How do you get a small protein to grip a surface where an exposed stretch of backbone and several greasy side chains sit among charged and polar groups? Every polar group the binder covers gives up water and needs something in return. That is the problem at this site on a putative transposase from Bacteroidota, and the binder here is an 89-residue minibinder. All structures and binding effects below are computed predictions, with nothing measured.

Target sequence: MNLNLRRKRKRRLPAREKESLSQPQEINNTWSMDFMSDSLVFGRKFRVLNVIDDYNREALAIEVDFSMSGERVKQILNEVIYSRRKPKKIRVDNGPEFISKALKQWAQKNEIELKYIQPGSPTQNAYIERFNRLFREDILDAYLFSDLHQVRELVWEWMDDYNESHPHKSLGGISPIAYLKKMKNNQTLNRQFQK

Starting binder: MSRKVRDGWNEVELGPDGRIKRILARAGATSITLPDRAGNPVRVDLPEPDLSKPPVTVDIDRVDPDDPADLAALGRAIAFLLAKKARRR

A model of the two together, with the target as the first chain:
């Protein structure tokens, strides 16, 4: 303890108990989203917004653009919600894109909780970190791109293959879509049995 | 009018002026193929770069697809960029 720090307030609180990352019990409970960056072969930088469902690790959106404003992020999330039910929670880091008033107001209006990753808790985003690493290995670092159309075409094919075929050890060695189908079949069978 | 050559996961497109408009190149490639001004396929080697040296640059608007020296410089630049991306992992 440094007793000479007149500018410092006393340490007032014990460290908060860290929240561990757990798999949600159903789809559309908790989504995770994050940004990546890369450059085209001729130097222009671009951004990637990744959105996954923490339940089965399914890729919900991989959107590529030169800039990603808070309004663009809201548009992307609205489009995903249009094709699926809305989530209860979206997990994000404390990046400036995610702490914007516009995104917070949008989440509140839609009754969606924004769950920010706690400082010093790197395992809280483990699912999307693993996703980002795979996407970088298979797409961003695997090619030189001259335009975003090339990136989007490869992403389209990759996303379908990832969701349908990429095995996850934590899901019992099966793909996101196979896991979802397995769990829906179990739910249907259980309801039939109980009647 | 644009001309394309596709070679597996590699693609080069020329614009109507003959300048290279688009490149898609896969990591691990040892060559790419592009059309010369007559439309004939020309193989461009992607040699192993020396990443300890300054980056190789090429002005894409000054590459003559009929000039072997320009194509060799392009191949060195592409190989350097692909190898640099592999190092970032």
């Amino acid at each position: 303890m440094n007793l000479n720090l007149r500018r410092k307030r006393k340490r007032r609180l014990p460290a908060r108990e860290k929240e561990s990352l757990s798999q949600p019990q159903e789809i559309n409970n908790t989504w995770s989203m994050d940004f990546m960056s890369d450059s085209l072969v001729f130097g222009r930088k671009f951004r990637v917004l990744n959105v996954i469902d923490d339940y089965n690790r399914e890729a919900l959106a991989i959107e590529v653009d030169f800039s990603m404003s808070g309004e663009r992020v809201k548009q992307i999330l609205n489009e995903v919600i249009y094709s699926r039910r809305k989530p209860k929670k979206i997990r994000v880091d404390n990046g400036p894109e995610f702490i914007s008033k516009a995104l917070k107001q949008w989440a509140q209006k839609n009754e969606i909780e924004l769950k920010y990753i706690q400082p010093g808790s790197p395992t809280q985003n483990a699912y999307i970190e693993r996703f980002n690493r795979l996407f970088r290995e298979d797409i961003l670092d695997a090619y030189l791109f001259s335009d975003l159309h090339q990136v989007r075409e490869l992403v389209w094919e990759w996303m379908d293959d990832y969701n349908e075929s990429h095995p996850h050890k934590s899901l019992g060695g099966i793909s996101p879509i196979a896991y979802l189908k397995k769990m829906k079949n179990n739910q249907t069978l259980n309801r039939q049995f109980q009647k | 009018m644009s001309r394309k050559v596709r070679d597996g996961w590699n693609e080069v497109e020329l614009g109507p002026d003959g300048r290279i408009k688009r490149i898609l190149a896969r990591a691990g490639a040892t060559s790419i193929t592009l059309p010369d001004r007559a439309g004939n396929p020309v193989r461009v080697d992607l040699p192993e770069p020396d990443l300890s040296k300054p980056p190789v640059t090429v002005d894409i608007d000054r590459v003559d697809p009929d000039d072997p020296a320009d194509l060799a410089a392009l191949g060195r630049a592409i190989a350097f960029l692909l190898a640099k991306k592999a190092r970032r992992r």

In the starting model, the binder's second strand and the following loop run along target residues 142 to 146. Binder I23, A25 and A27 make backbone hydrogen bonds with target S146, L144 and A142, respectively. The binder's second helix lays L81 and L82 against target L144, while its K85 and R88 reach the target's acidic D38 and D141. Each design below is made from the best one so far, the working design, and compared with it.

The first design carries R88K, and computed binding is essentially unchanged. On the second helix, the arginine forms salt bridges with target D38 and D141, whereas lysine keeps only the one to D141. Both sit near the like charge of target R136. Either cation seems adequate, and the working design keeps R88.

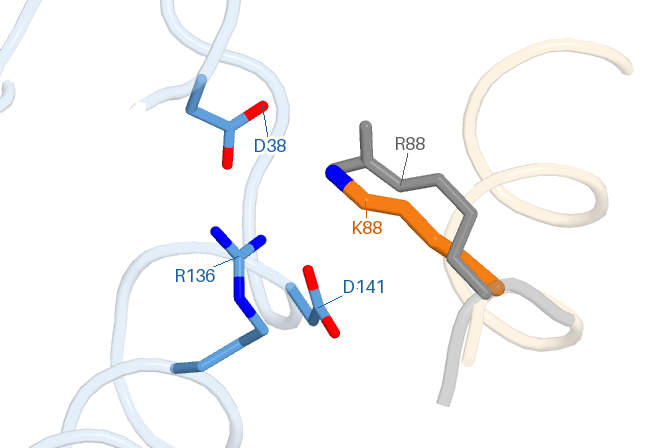
R88K beside target D38, R136 and D141, with the old side chain in gray, the new one in orange and target residues in blue. Dashes in these pictures mark polar contacts in a single prediction; the description keeps to bonds found in a majority of the models.

With R26P, the predicted effect is strongly negative. R26 lies in the second strand against target Y143, and the proline variant cannot be placed on the target with confidence. Proline lacks a backbone NH and restricts the chain's geometry, so it probably distorts the pairing strand as well as removing that contact.

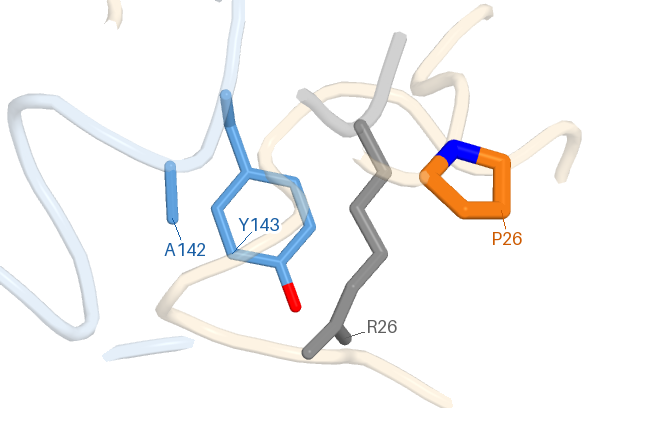
R26P laid onto the earlier design's pose, with target A142 and Y143.

A27V makes computed binding go up. This loop residue keeps its backbone hydrogen bond and packing with target A142, while binder K85 gains contact with target Y143 and binder R89 with target D141. The branched valine may steady the end of the strand and help the helix settle nearby. A27V enters the working design.

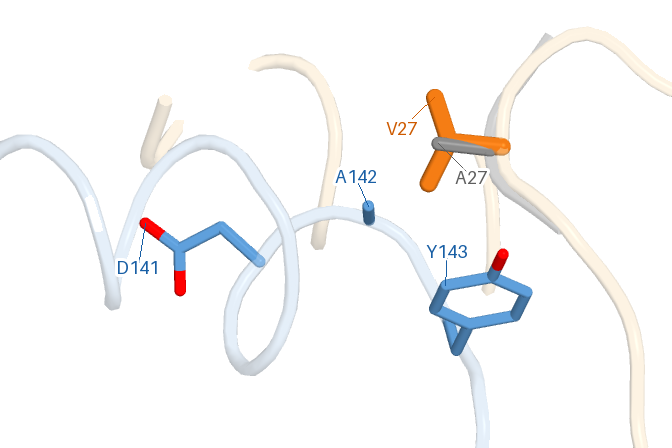
A27V with target D141, A142 and Y143.

At the same position, V27N sends computed binding sharply down. Where valine rests against target A142, asparagine leaves no reliable model of the complex. With valine ahead of alanine and asparagine far behind, this spot appears to prefer a compact nonpolar group to an amide that must shed water.

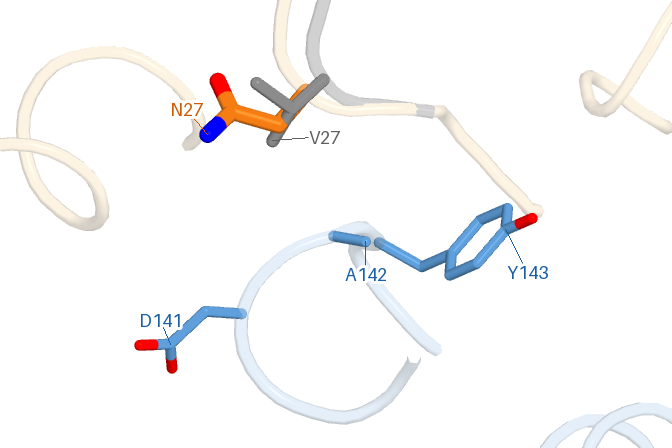
V27N with target D141, A142 and Y143.

The predicted effect of I78K is large and negative. I78, in the second helix, only grazes target L144, yet the lysine variant has no dependable bound arrangement. So light a contact hardly explains the loss. The isoleucine may instead support the binder's own hydrophobic packing, where a charge would be costly.

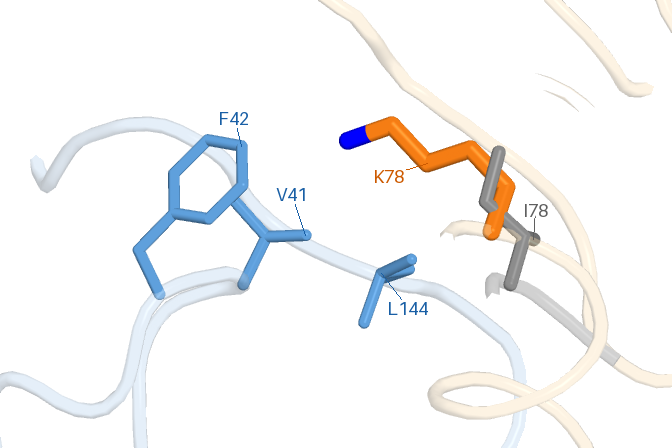
I78K near target V41, F42 and L144.

Combining I78G with R88A takes computed binding far down. In the working design, I78 brushes target L144, and R88 sits near target R136 without its earlier salt bridges. The double mutant cannot be docked convincingly. Glycine could leave a cavity and loosen the helix, but this design alone cannot divide the blame.

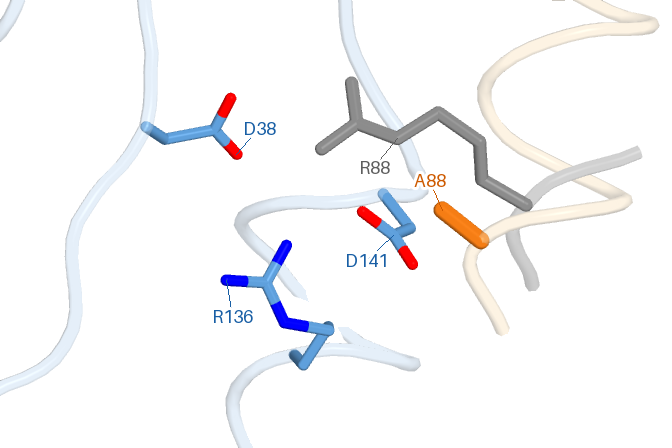
R88A from the double mutant, laid onto the earlier design's pose, with target D38, R136 and D141.

R87L has a neutral predicted effect. Neither arginine nor leucine makes a lasting target contact from this point on the second helix, which probably explains why so large a chemical change matters so little. R87 stays.

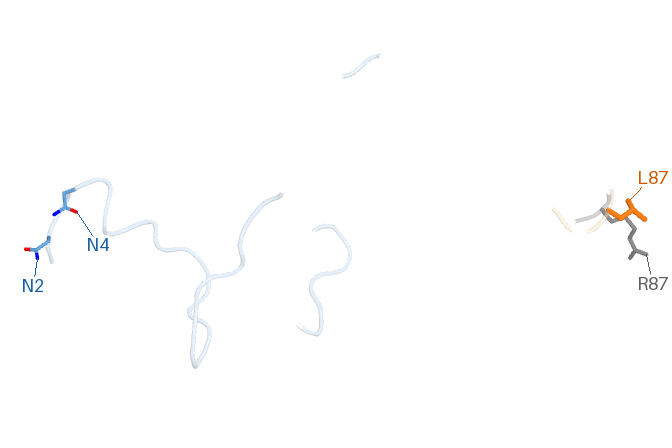
Binder R87L, shown with the target's N2 and N4.

Pairing I23V with R89D leaves computed binding about level. Valine preserves the strand's backbone hydrogen bonds to target S146 and Q150, while aspartate at the binder's tail gives up the arginine's packing against target D141 and A142. Elsewhere, binder W9 gains contact with target L154, and binder A25 loses its packing with target L144. The changes may be individually small or may cancel, and neither mutation is kept.

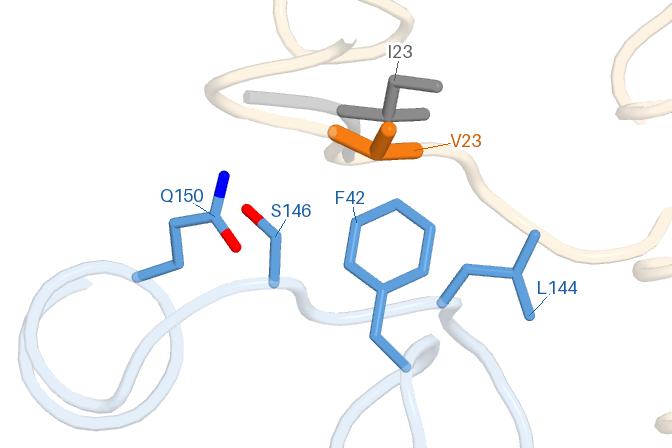
I23V with target F42, L144, S146 and Q150.

Computed binding goes down with L24Q. From the second strand, leucine nestles against target Y143, F145 and Q150, but glutamine retains only Y143. A polar amide is probably a poorer match than leucine for this largely aromatic patch.

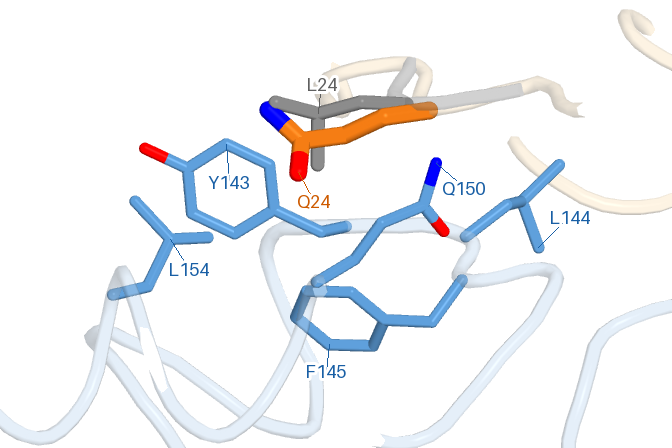
L24Q, with the old binder laid onto the new pose, beside target Y143, L144, F145, Q150 and L154.

For L82E, the predicted effect is heavily negative. Both side chains reach from the second helix to target L144, and binder V27 even picks up a contact with target Y143. A contact can persist while its chemistry deteriorates, though. Pressing a carboxylate against leucine likely costs hydration without offering any charge partner in return.

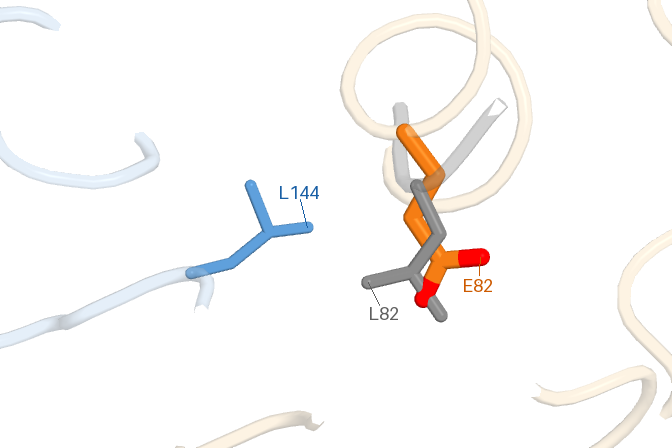
L82E against target L144.

A25I makes no appreciable difference to computed binding. The strand's backbone hydrogen bond with target L144 survives, but isoleucine does not reproduce alanine's packing against that residue. The main chain seems to do the important work here, and the working design retains alanine.

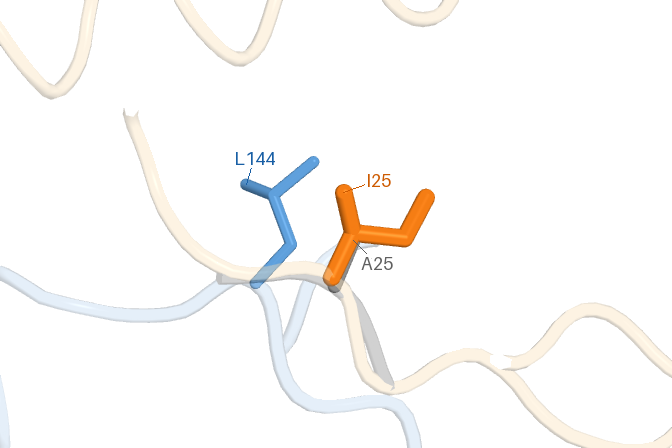
A25I next to target L144.

On its own, R88A has a negative predicted effect. The immediate contacts do not explain this, since alanine merely removes a positive charge from beside target R136. However, R88 bridges to target D38 and D141 in the starting model, and lysine is tolerated, so attraction to that acidic patch may still count. The loss is smaller than when I78G accompanies it, suggesting that the glycine does damage of its own.

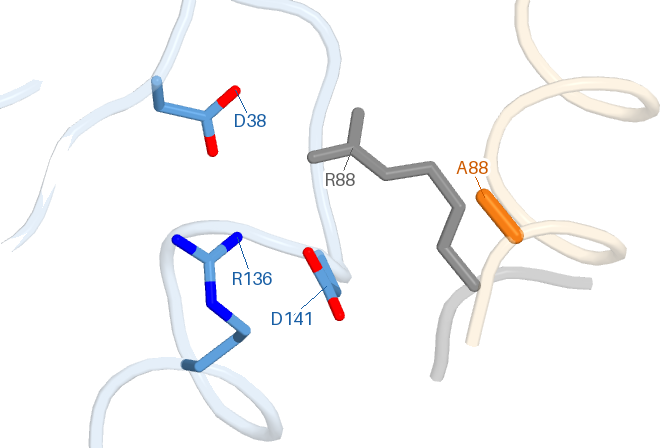
R88A with target D38, R136 and D141.

With E11Y, computed binding goes up. Glutamate on the binder's first strand has no consistent target partner, whereas tyrosine hydrogen bonds to target Q150. Binder R6 also gains a salt bridge with target E157, although packing is lost between binder A25 and target L144 and between binder I60 and target F42. Tyrosine's reach may be the advantage, and dropping a negative charge near an acidic surface could also help. E11Y joins A27V in the working design.

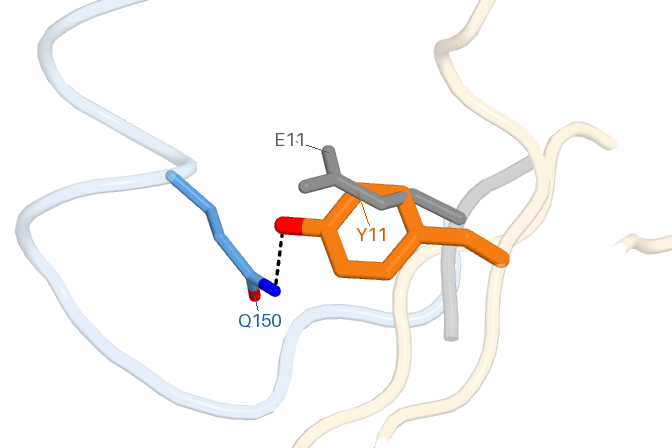
E11Y with target Q150.

The predicted effect of S2N is negligible. Serine near the binder's N terminus only skims target D161 and S165, and asparagine makes no persistent contact. There seems to be little at stake on this fringe, and the mutation is not carried forward.

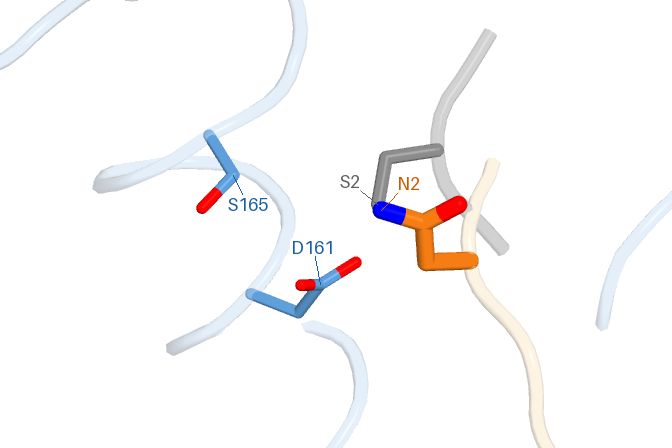
Binder S2N near target D161 and S165.

Together, K4F and I23L leave computed binding roughly where it is. On the first helix, phenylalanine replaces a lysine that has no regular partner and meets target I139, L154, E157 and W158. Leucine at binder position 23 keeps the backbone hydrogen bonds but trades target F42 for V41. The added contacts bring no clear predicted gain, for reasons they do not reveal, so the working design stands.

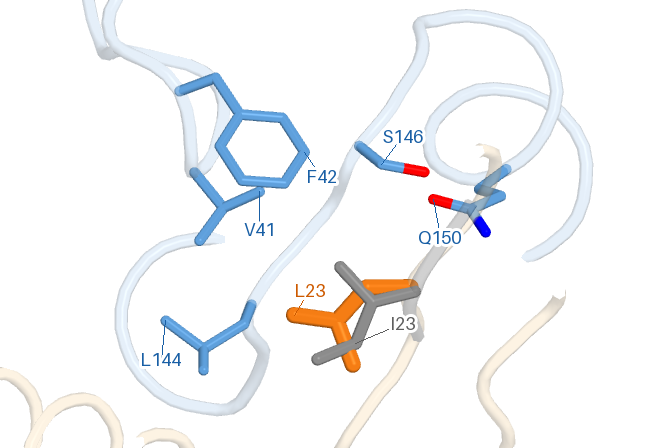
I23L from the design that also carries K4F, with target V41, F42, L144, S146 and Q150.

When K21T accompanies I23L, the predicted effect is positive. Binder position 21, in the second strand, has no stable target contact before or after. L23 keeps the backbone bonds to target S146 and Q150 and now leans on target L144 in place of F42, while binder I60 regains F42. Threonine may favor the strand conformation while leucine adjusts the packing, but neither is tested alone, so the credit belongs to the pair. Both enter the working design.

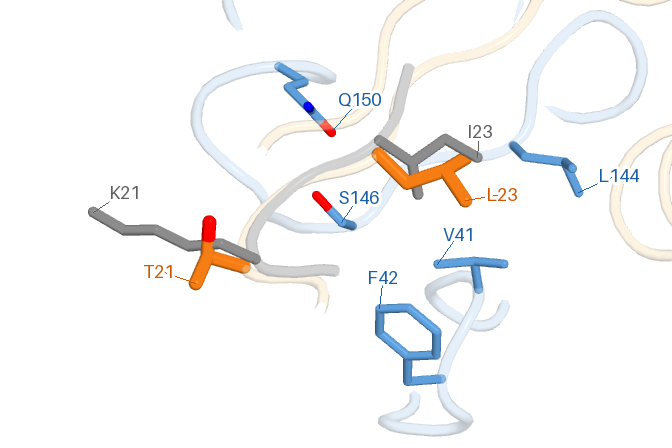
I23L and K21T with target V41, F42, L144, S146 and Q150.

L24T plus R89P brings computed binding down. Threonine hydrogen bonds to target Q150 but gives up leucine's packing with target Y143, F145 and Q150. Proline scarcely reaches target D141, whereas arginine rests against it and bonds to the backbone of target E137. Binder Y11 and K85 also lose their hydrogen bonds to target Q150 and Y143, respectively, though binder W9 gains contact with Y143. The result echoes L24Q, but either mutation could contribute.

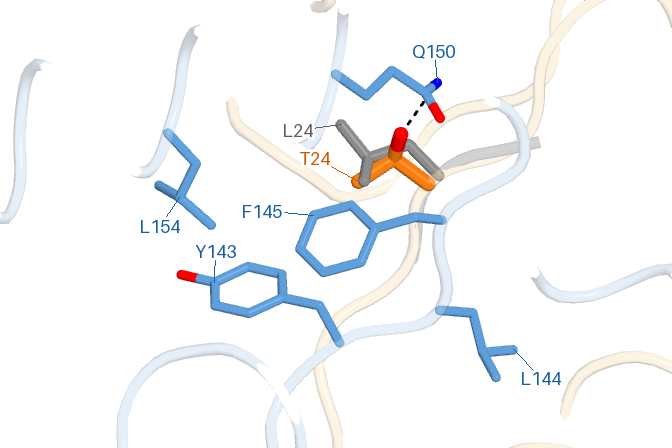
L24T with target Y143, L144, F145, Q150 and L154.

L23T has a strongly negative predicted effect. Leucine supplies packing against target L144 alongside its backbone bonds to target S146 and Q150, and with threonine no trustworthy complex emerges. Isoleucine, valine and leucine all support those bonds in other designs. Since threonine is shaped much like valine, its hydroxyl in a nonpolar setting is the likely problem.

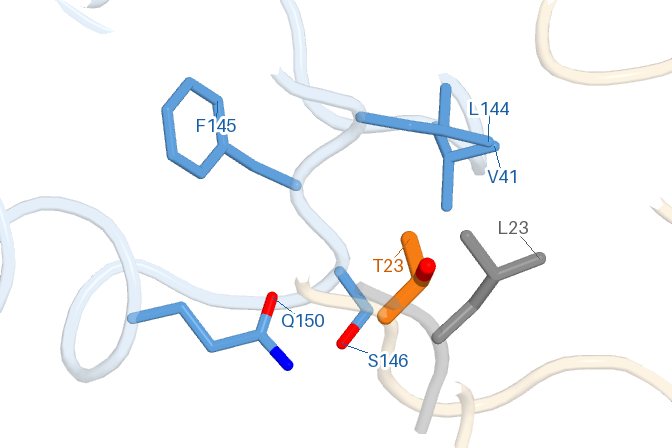
L23T with target V41, L144, F145, S146 and Q150.

The best design overall carries E11Y, K21T, I23L and A27V. Its computed binding is far above that of the start, and its interface is predicted with confidence.

Final binder: MSRKVRDGWNYVELGPDGRITRLLARVGATSITLPDRAGNPVRVDLPEPDLSKPPVTVDIDRVDPDDPADLAALGRAIAFLLAKKARRR

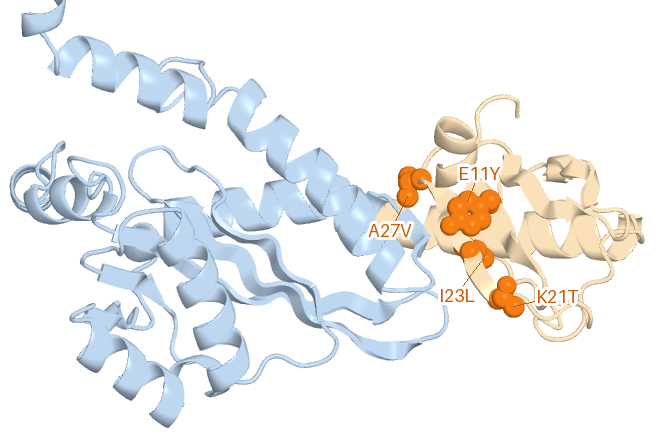
The whole final complex, with the target in pale blue, the binder in pale orange and the side chains that differ from the start as orange spheres.

The predictions favor a binder that pairs its backbone with target A142, L144 and S146 and surrounds those hydrogen bonds with nonpolar side chains. That means an aliphatic residue at binder position 23, leucine at 24 against target Y143 and F145, and valine at 27 beside target A142, with alanine sufficient at 25. On the binder's second helix, L81 and L82 cover target L144, and I78 probably supports them.

Around that center, the models favor polar partners: binder Y11 for target Q150, and a positive side chain at binder position 88 near target D38 and D141. The best design also keeps binder R22 paired with target D147 and binder K85 bonded to the target backbone, although neither is varied here. The things to avoid are proline in the pairing strand, polar or charged replacements at binder positions 23, 24, 27, 78 and 82, and trimming position 88 to alanine. The substitutions at binder positions 2 and 87 make little predicted difference, and extra contacts alone are no guarantee of better computed binding.